# Changing an antibody Fv against Lectin A

The target is Lectin A from Photorhabdus laumondii subsp. laumondii: MSDWSGSVPANAENGKSTGLILKQGDTISVVAHGWVKYGRDNVEWAAPDGPVPNNPQPSSIATLVAKIANKKFAIGNGVLHKTVPVDGELILLFNDVPGTFGDNSGEFQVEVIIESRYSPLK

The starting Fv (heavy chain H:, light chain L:, each numbered sequentially; target residues take no prefix): VH: QVQLVQSGAEVKKPGASVKVSCKAFGYTFLDYLVHWVRQAPGQGLEWVGWIAPAIGKKRYAQKFQGRVTMTRDTSISTAYMELSRLRSDDTAVYYCARANPLDPSNYMDYWGQGTMVTVSS VL: DIQMTQSPSSVSASVGDRVTIACQASQSISSYLNWYQQRPGKAPQLLIYKASTLQSGVPSRFSGSGSGTDFTLTINSLQPEDFATYYCQQFISGYVTFGGGTKLEIK

All structures and binding effects described here are predicted by computation, and none is measured.

## H:P104N and L:F91R

H:P104 rests against the target's P98, and L:F91 against V97. Is a candidate with asparagine and arginine in their places affinity-enhancing, affinity-reducing or neutral?

Neutral, by prediction, so the starting design remains the incumbent. H:N104 still meets P98, while L:R91 gives up V97 for a hydrogen bond to the P98 backbone. H:L33 also loses V97, so lost packing may offset the new bond.

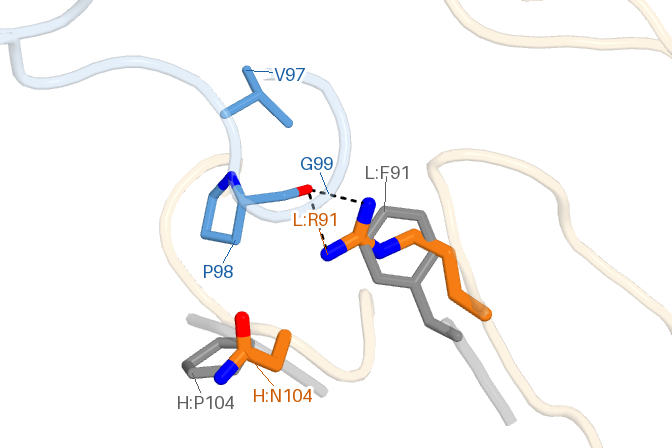
L:F91R and H:P104N near V97, P98 and G99, with old side chains gray, new ones orange and target residues blue. In every panel, a dashed line is a polar contact in that particular model; the text follows the consensus of the predictions, so the two can differ.

## H:W50M

Consider H:W50M, which replaces a ring lying against V97 and T100. Does it raise, lower or preserve binding?

It preserves predicted binding, and the incumbent stays. Methionine only grazes T100, and the pose shifts. New contacts, including H:I55 with A62 and H:K57 with Y38, may compensate for the missing ring.

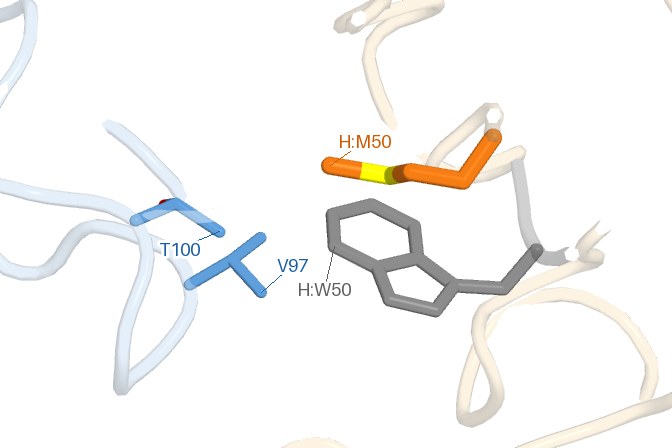
H:W50M beside V97 and T100.

## L:S93N and L:Y95V

L:S93 brushes G99, and L:Y95 has no stable contact with the target. Is this candidate an upgrade or a downgrade for binding?

Neither: the prediction is a sideways move. Asparagine still brushes G99 and valine finds no steady partner. Some heavy-chain contacts shift, but these two side chains seem peripheral.

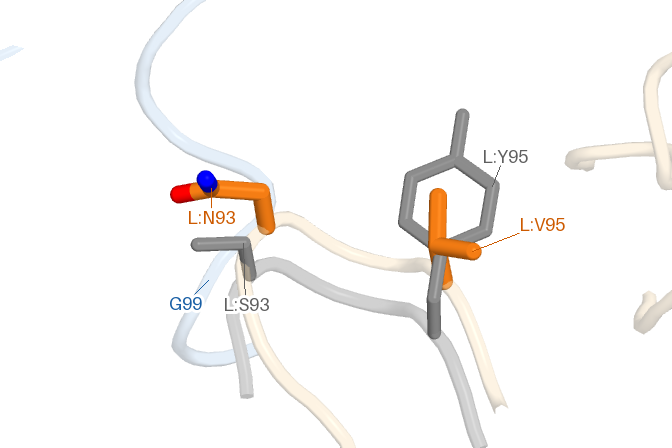
L:S93N and L:Y95V with G99.

## H:L33Q and H:D103F

H:L33 sits against V97, while H:D103 just reaches P98. What is the binding consequence of changing both?

Reduced binding is predicted. The candidate has no reliable pose, so its contacts cannot be read. A polar glutamine may suit the hydrophobic V97 poorly, but the bulky phenylalanine could equally be responsible.

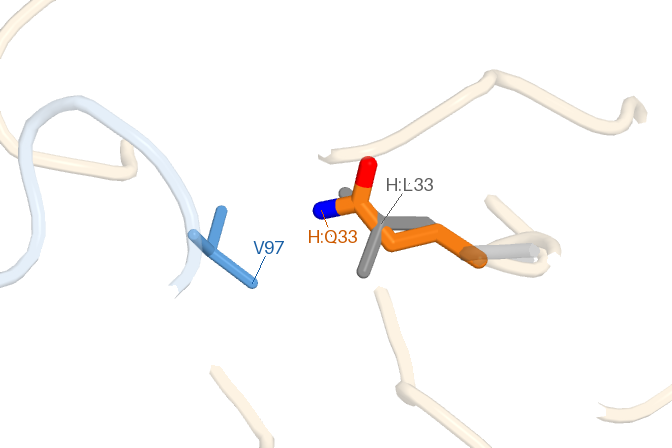
H:L33Q with V97.

## H:I55W and H:R59K

H:I55 nestles against Y38 and I61, and its backbone hydrogen-bonds to Y38. H:R59 leans on T100 and forms a salt bridge with the target's D103. What is the binding verdict on changing them?

Unfavorable: weaker predicted binding. Lysine keeps the salt bridge, and tryptophan touches Y38, P51 and I61. However, the backbone bond to Y38 disappears, as do the bonds from H:K57 to the Y38 and T100 backbones. The larger ring may displace this loop, CDR-H2, though neither change is tested alone.

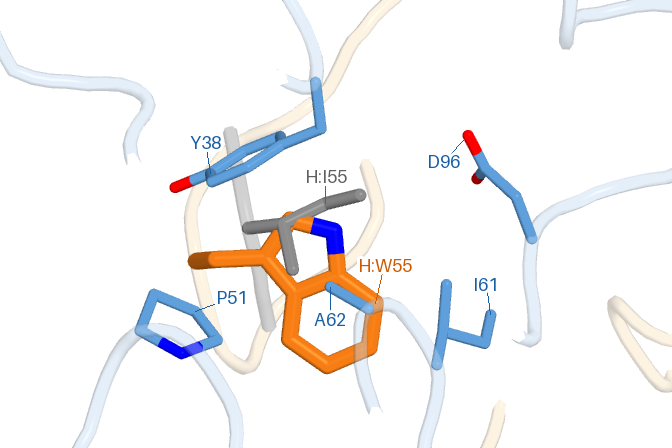
H:I55W among Y38, P51, I61, A62 and D96.

## L:F91Y and L:Y95K

L:F91 contacts V97, while L:Y95 has no steady partner. Do tyrosine and lysine here reduce how well the binder holds the target?

No, the modelled hold becomes firmer, and this candidate is the new incumbent. L:Y91 lies against P98 and hydrogen-bonds to its backbone, while L:K95 makes no lasting contact. Tyrosine offers both packing and a bond where the earlier arginine offered only the bond. That plausibly explains the gain, although the lysine may contribute.

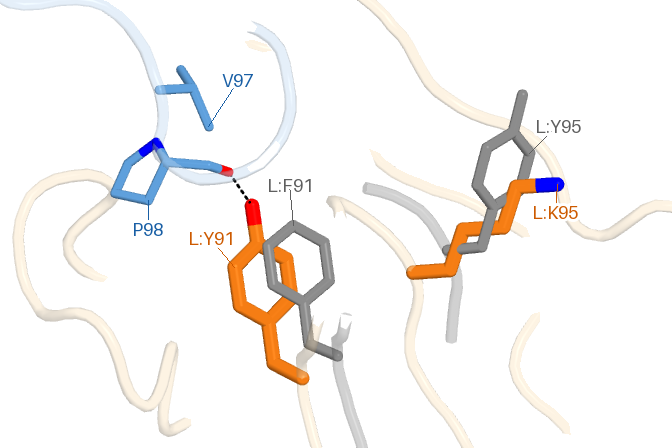
L:F91Y and L:Y95K with V97 and P98.

## H:L102Y

In the incumbent, H:L102 lightly touches S60, K72, N95, D96 and P98. Should H:L102Y be classed as affinity-enhancing, affinity-reducing or neutral?

Neutral in the computation, so it is not kept. Tyrosine fits against I61, N95 and P98 and hydrogen-bonds to both the side chain and backbone of N95. Meanwhile H:P101 loses its packing with I61, and L:Y91 its packing with P98, which may cancel the benefit.

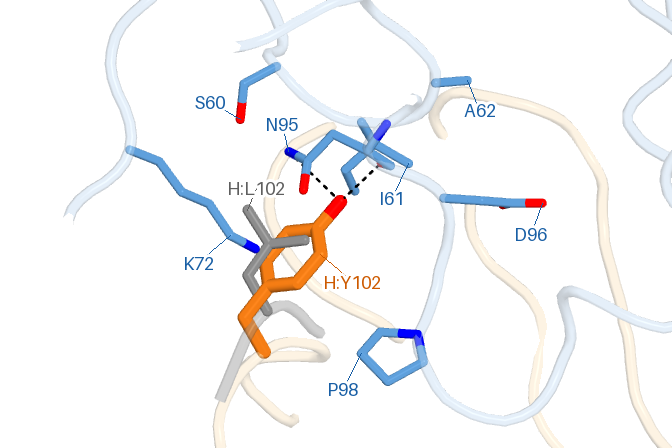
H:L102Y with nearby target residues, including I61, N95 and P98.

## H:K57V

H:K57 forms a salt bridge with D96, hydrogen-bonds to the T100 side chain and the Y38 and T100 backbones, and lies against both residues. Does valine here raise, lower or preserve binding?

It lowers predicted binding sharply. Only the packing against Y38 survives. Valine is short and uncharged and cannot donate side-chain hydrogen bonds, so this single change suggests that the lysine's polar network is central to the interface.

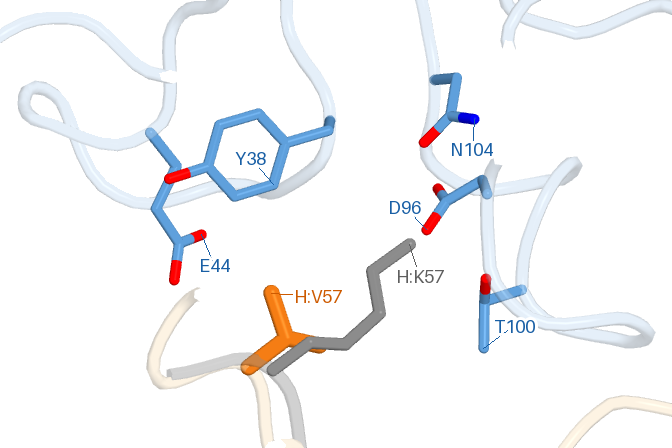
H:K57V among Y38, E44, D96, T100 and N104.

## H:R59L and L:G94L

H:R59 rests on T100, and L:G94 skims P98, G99 and T100. Is leucine at both positions an upgrade or a downgrade for binding?

Neither, as modelled, and the incumbent stands. L:L94 settles against G99 and T100, but H:L59 has no steady contact, and H:L33 and H:W50 lose their packing. The candidate appears to trade one grip on this target loop for another.

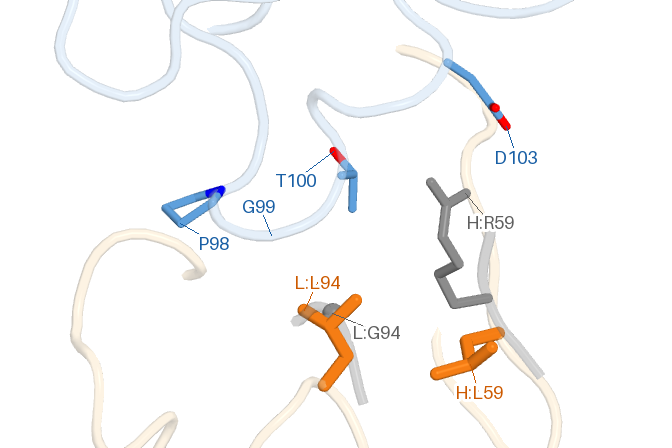
L:G94L and H:R59L with the target's P98, G99, T100 and D103.

## H:W50V and H:L102I

H:W50 covers V97 and T100, while H:L102 has only glancing contacts, N95 and P98 among them. What do valine and isoleucine here mean for binding?

Greatly reduced binding is predicted, with no dependable pose. Since methionine is tolerated at H:50, valine may be too short or too branched to replace the ring. The isoleucine cannot be ruled out as a cause.

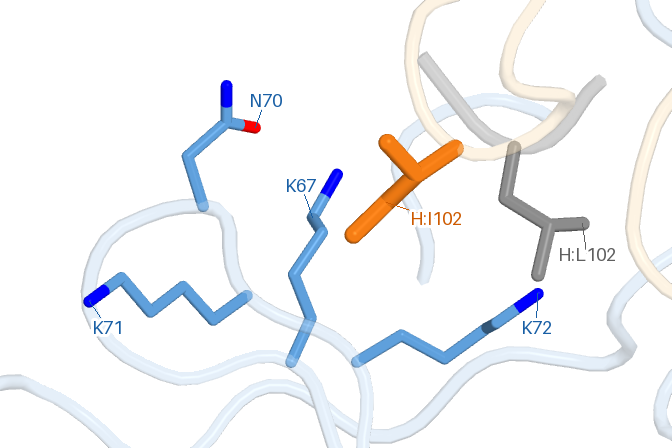
H:L102I with the target's K67, N70, K71 and K72, the old binder laid onto the new pose.

## L:Y32I

L:Y32, in CDR-L1, makes no consistent contact with the target. What is the binding verdict on isoleucine here?

Mildly favorable: predicted binding is slightly stronger, and the candidate becomes the incumbent. Isoleucine makes no consistent contact either, so the contacts do not explain the gain.

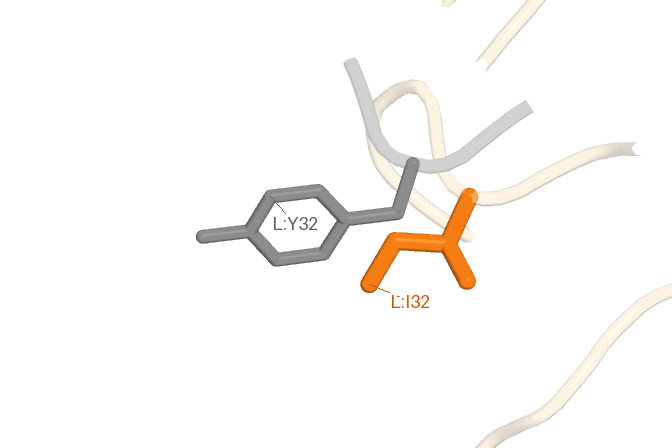
L:Y32I, with no target residue close enough to draw.

## H:S105F and L:I32L

Neither H:S105 nor the newly adopted L:I32 steadily touches the target. Do phenylalanine and leucine in their places loosen the binder's hold?

No, the expected hold is about the same, and neither change is kept. Both new side chains remain without a steady partner, which may be why they matter little. Contacts appear elsewhere, including a backbone hydrogen bond between L:G94 and G99, without evident benefit.

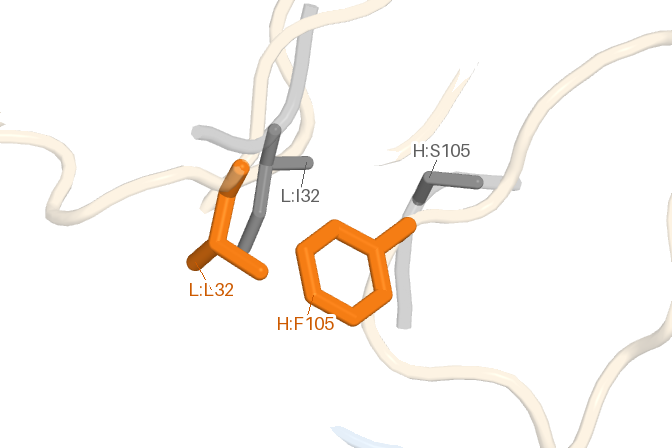
H:S105F and L:I32L, with no target residue close enough to draw.

## H:P101A and L:I92H

H:P101, in CDR-H3, presses against I61, while L:I92 has no stable target contact. Is this candidate affinity-enhancing, affinity-reducing or neutral?

Strongly affinity-enhancing, by prediction, and both changes pass into the incumbent. Alanine only brushes I61, V97 and P98, and histidine has no steady partner, so direct contacts do not account for the result. Removing proline's backbone constraint might let CDR-H3 settle better, but the two changes are not separated.

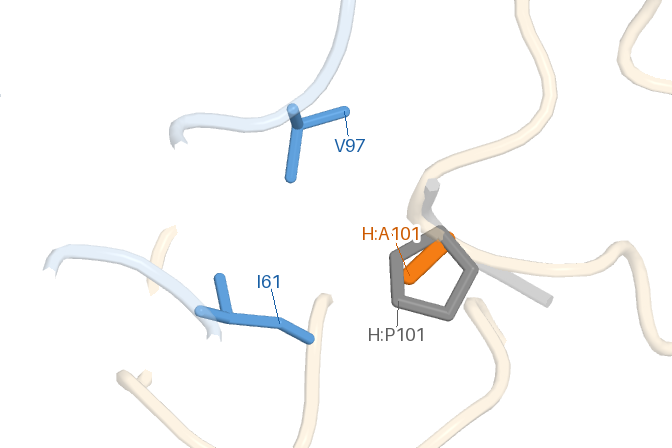
H:P101A beside I61 and V97.

## L:S93N

Consider L:S93N by itself, at a serine that grazes G99. Does it raise, lower or preserve binding?

It preserves computed binding and is not adopted. Asparagine grazes G99 too, while H:L30 moves from Q57 to P58 and L:Y91 loses its packing with P98. As before, this position seems indifferent to which small polar residue it carries.

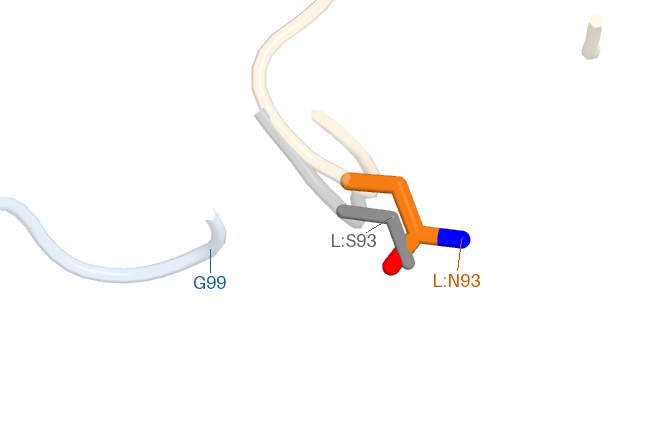
L:S93N beside G99.

## H:A54N and H:I55W

The backbones of H:A54 and H:I55 hydrogen-bond to the target's N55 and Y38 respectively, and the isoleucine sits among Y38, P51, I61 and A62. Is enlarging both residues an upgrade or a downgrade for binding?

A large predicted downgrade. H:N54 bonds to S59 and H:W55 adds V97 to its neighbors, but both backbone bonds vanish. H:K57 also loses its packing and backbone bond with T100. Both candidates carrying H:I55W disturb this lysine, which points to crowding by tryptophan without isolating it.

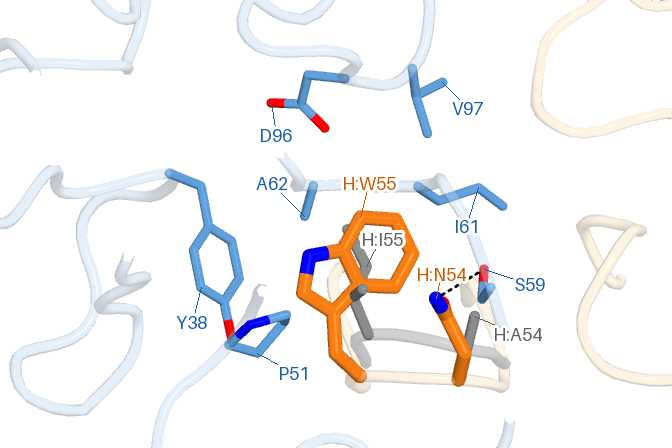
H:I55W and H:A54N with target residues including Y38, S59, I61 and V97.

## H:A101P and L:Y91W

H:A101 lightly meets I61, V97 and P98, and L:Y91 rests on P98 and bonds to its backbone. What is the binding consequence of restoring proline and introducing tryptophan?

Much reduced binding, as modelled. Proline sits against I61 and V97, tryptophan contacts V97 without the P98 bond, and H:P104 loses P98 as well. The candidate alters part of two earlier gains, so a stiffer loop, a looser grip on P98 or both may be responsible.

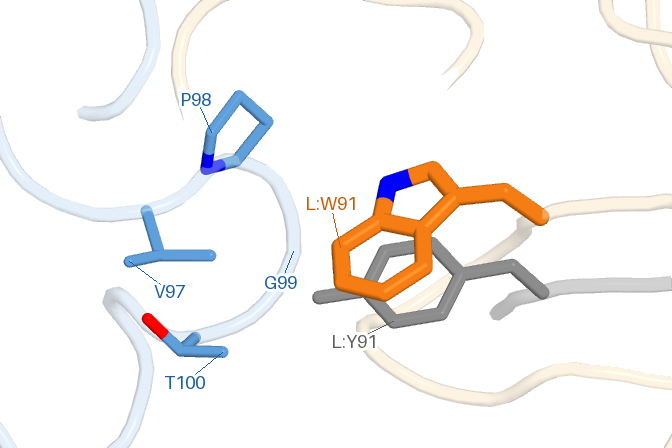
L:Y91W near V97, P98, G99 and T100.

## H:A52F

H:A52 only just reaches V97. What is the binding verdict on phenylalanine here?

Very unfavorable: far weaker predicted binding. The ring lodges against I61 and V97, but H:I55 loses I61 and H:L102 loses N95. Although H:K57 gains contacts, the added bulk probably displaces neighbors that already fit.

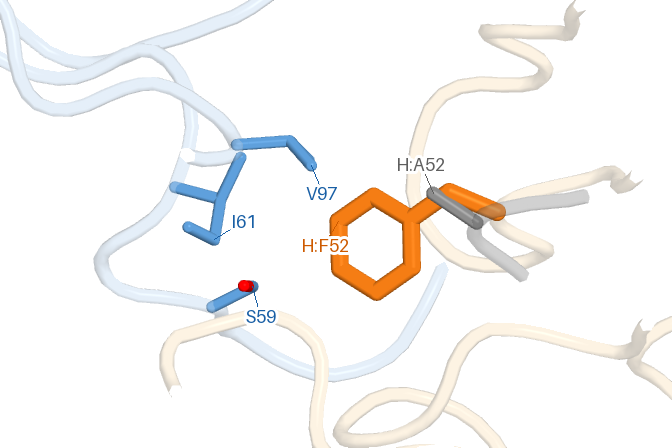
H:A52F beside S59, I61 and V97.

## What Lectin A wants from a binder

The best design carries L:F91Y, L:Y95K, L:Y32I, H:P101A and L:I92H, and is predicted to bind far better than the start, with a confidently modelled interface: VH: QVQLVQSGAEVKKPGASVKVSCKAFGYTFLDYLVHWVRQAPGQGLEWVGWIAPAIGKKRYAQKFQGRVTMTRDTSISTAYMELSRLRSDDTAVYYCARANALDPSNYMDYWGQGTMVTVSS VL: DIQMTQSPSSVSASVGDRVTIACQASQSISSILNWYQQRPGKAPQLLIYKASTLQSGVPSRFSGSGSGTDFTLTINSLQPEDFATYYCQQYHSGKVTFGGGTKLEIK

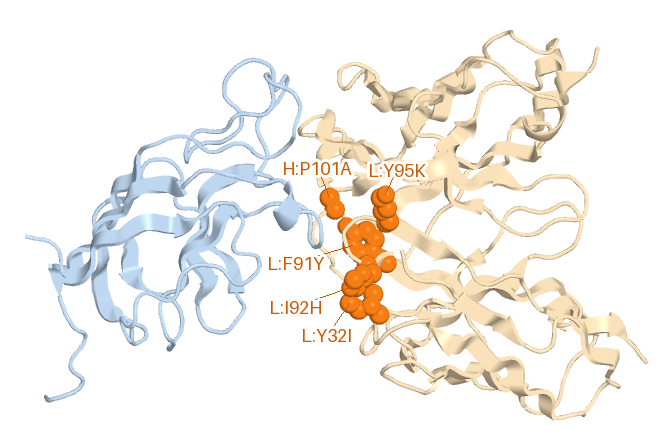
The final complex, with the target pale blue, the binder pale orange and side chains that differ from the start as orange spheres.

The predictions favor a polar anchor surrounded by closely fitting hydrophobic residues. The anchor is lysine at H:57, which reaches D96, T100 and the Y38 backbone. Beside it, isoleucine at H:55 fits the patch formed by Y38, P51, I61 and A62, with small alanines at H:52 and H:54.

Along the loop from V97 to T100, they favor hydrophobic cover from H:L33 and H:W50, where methionine is also tolerated, and a tyrosine at L:91 that both touches P98 and bonds to its backbone. Alanine at H:101 with histidine at L:92 is strongly favored as a pair, and isoleucine at L:32 slightly, for reasons the contacts leave open.

The predictions argue against removing the anchoring lysine or putting a bulky ring at H:52. Paired changes also cast doubt on tryptophan at H:55 or L:91, valine at H:50 and glutamine at H:33. Extra contacts tend to bring no predicted gain when they cost existing ones.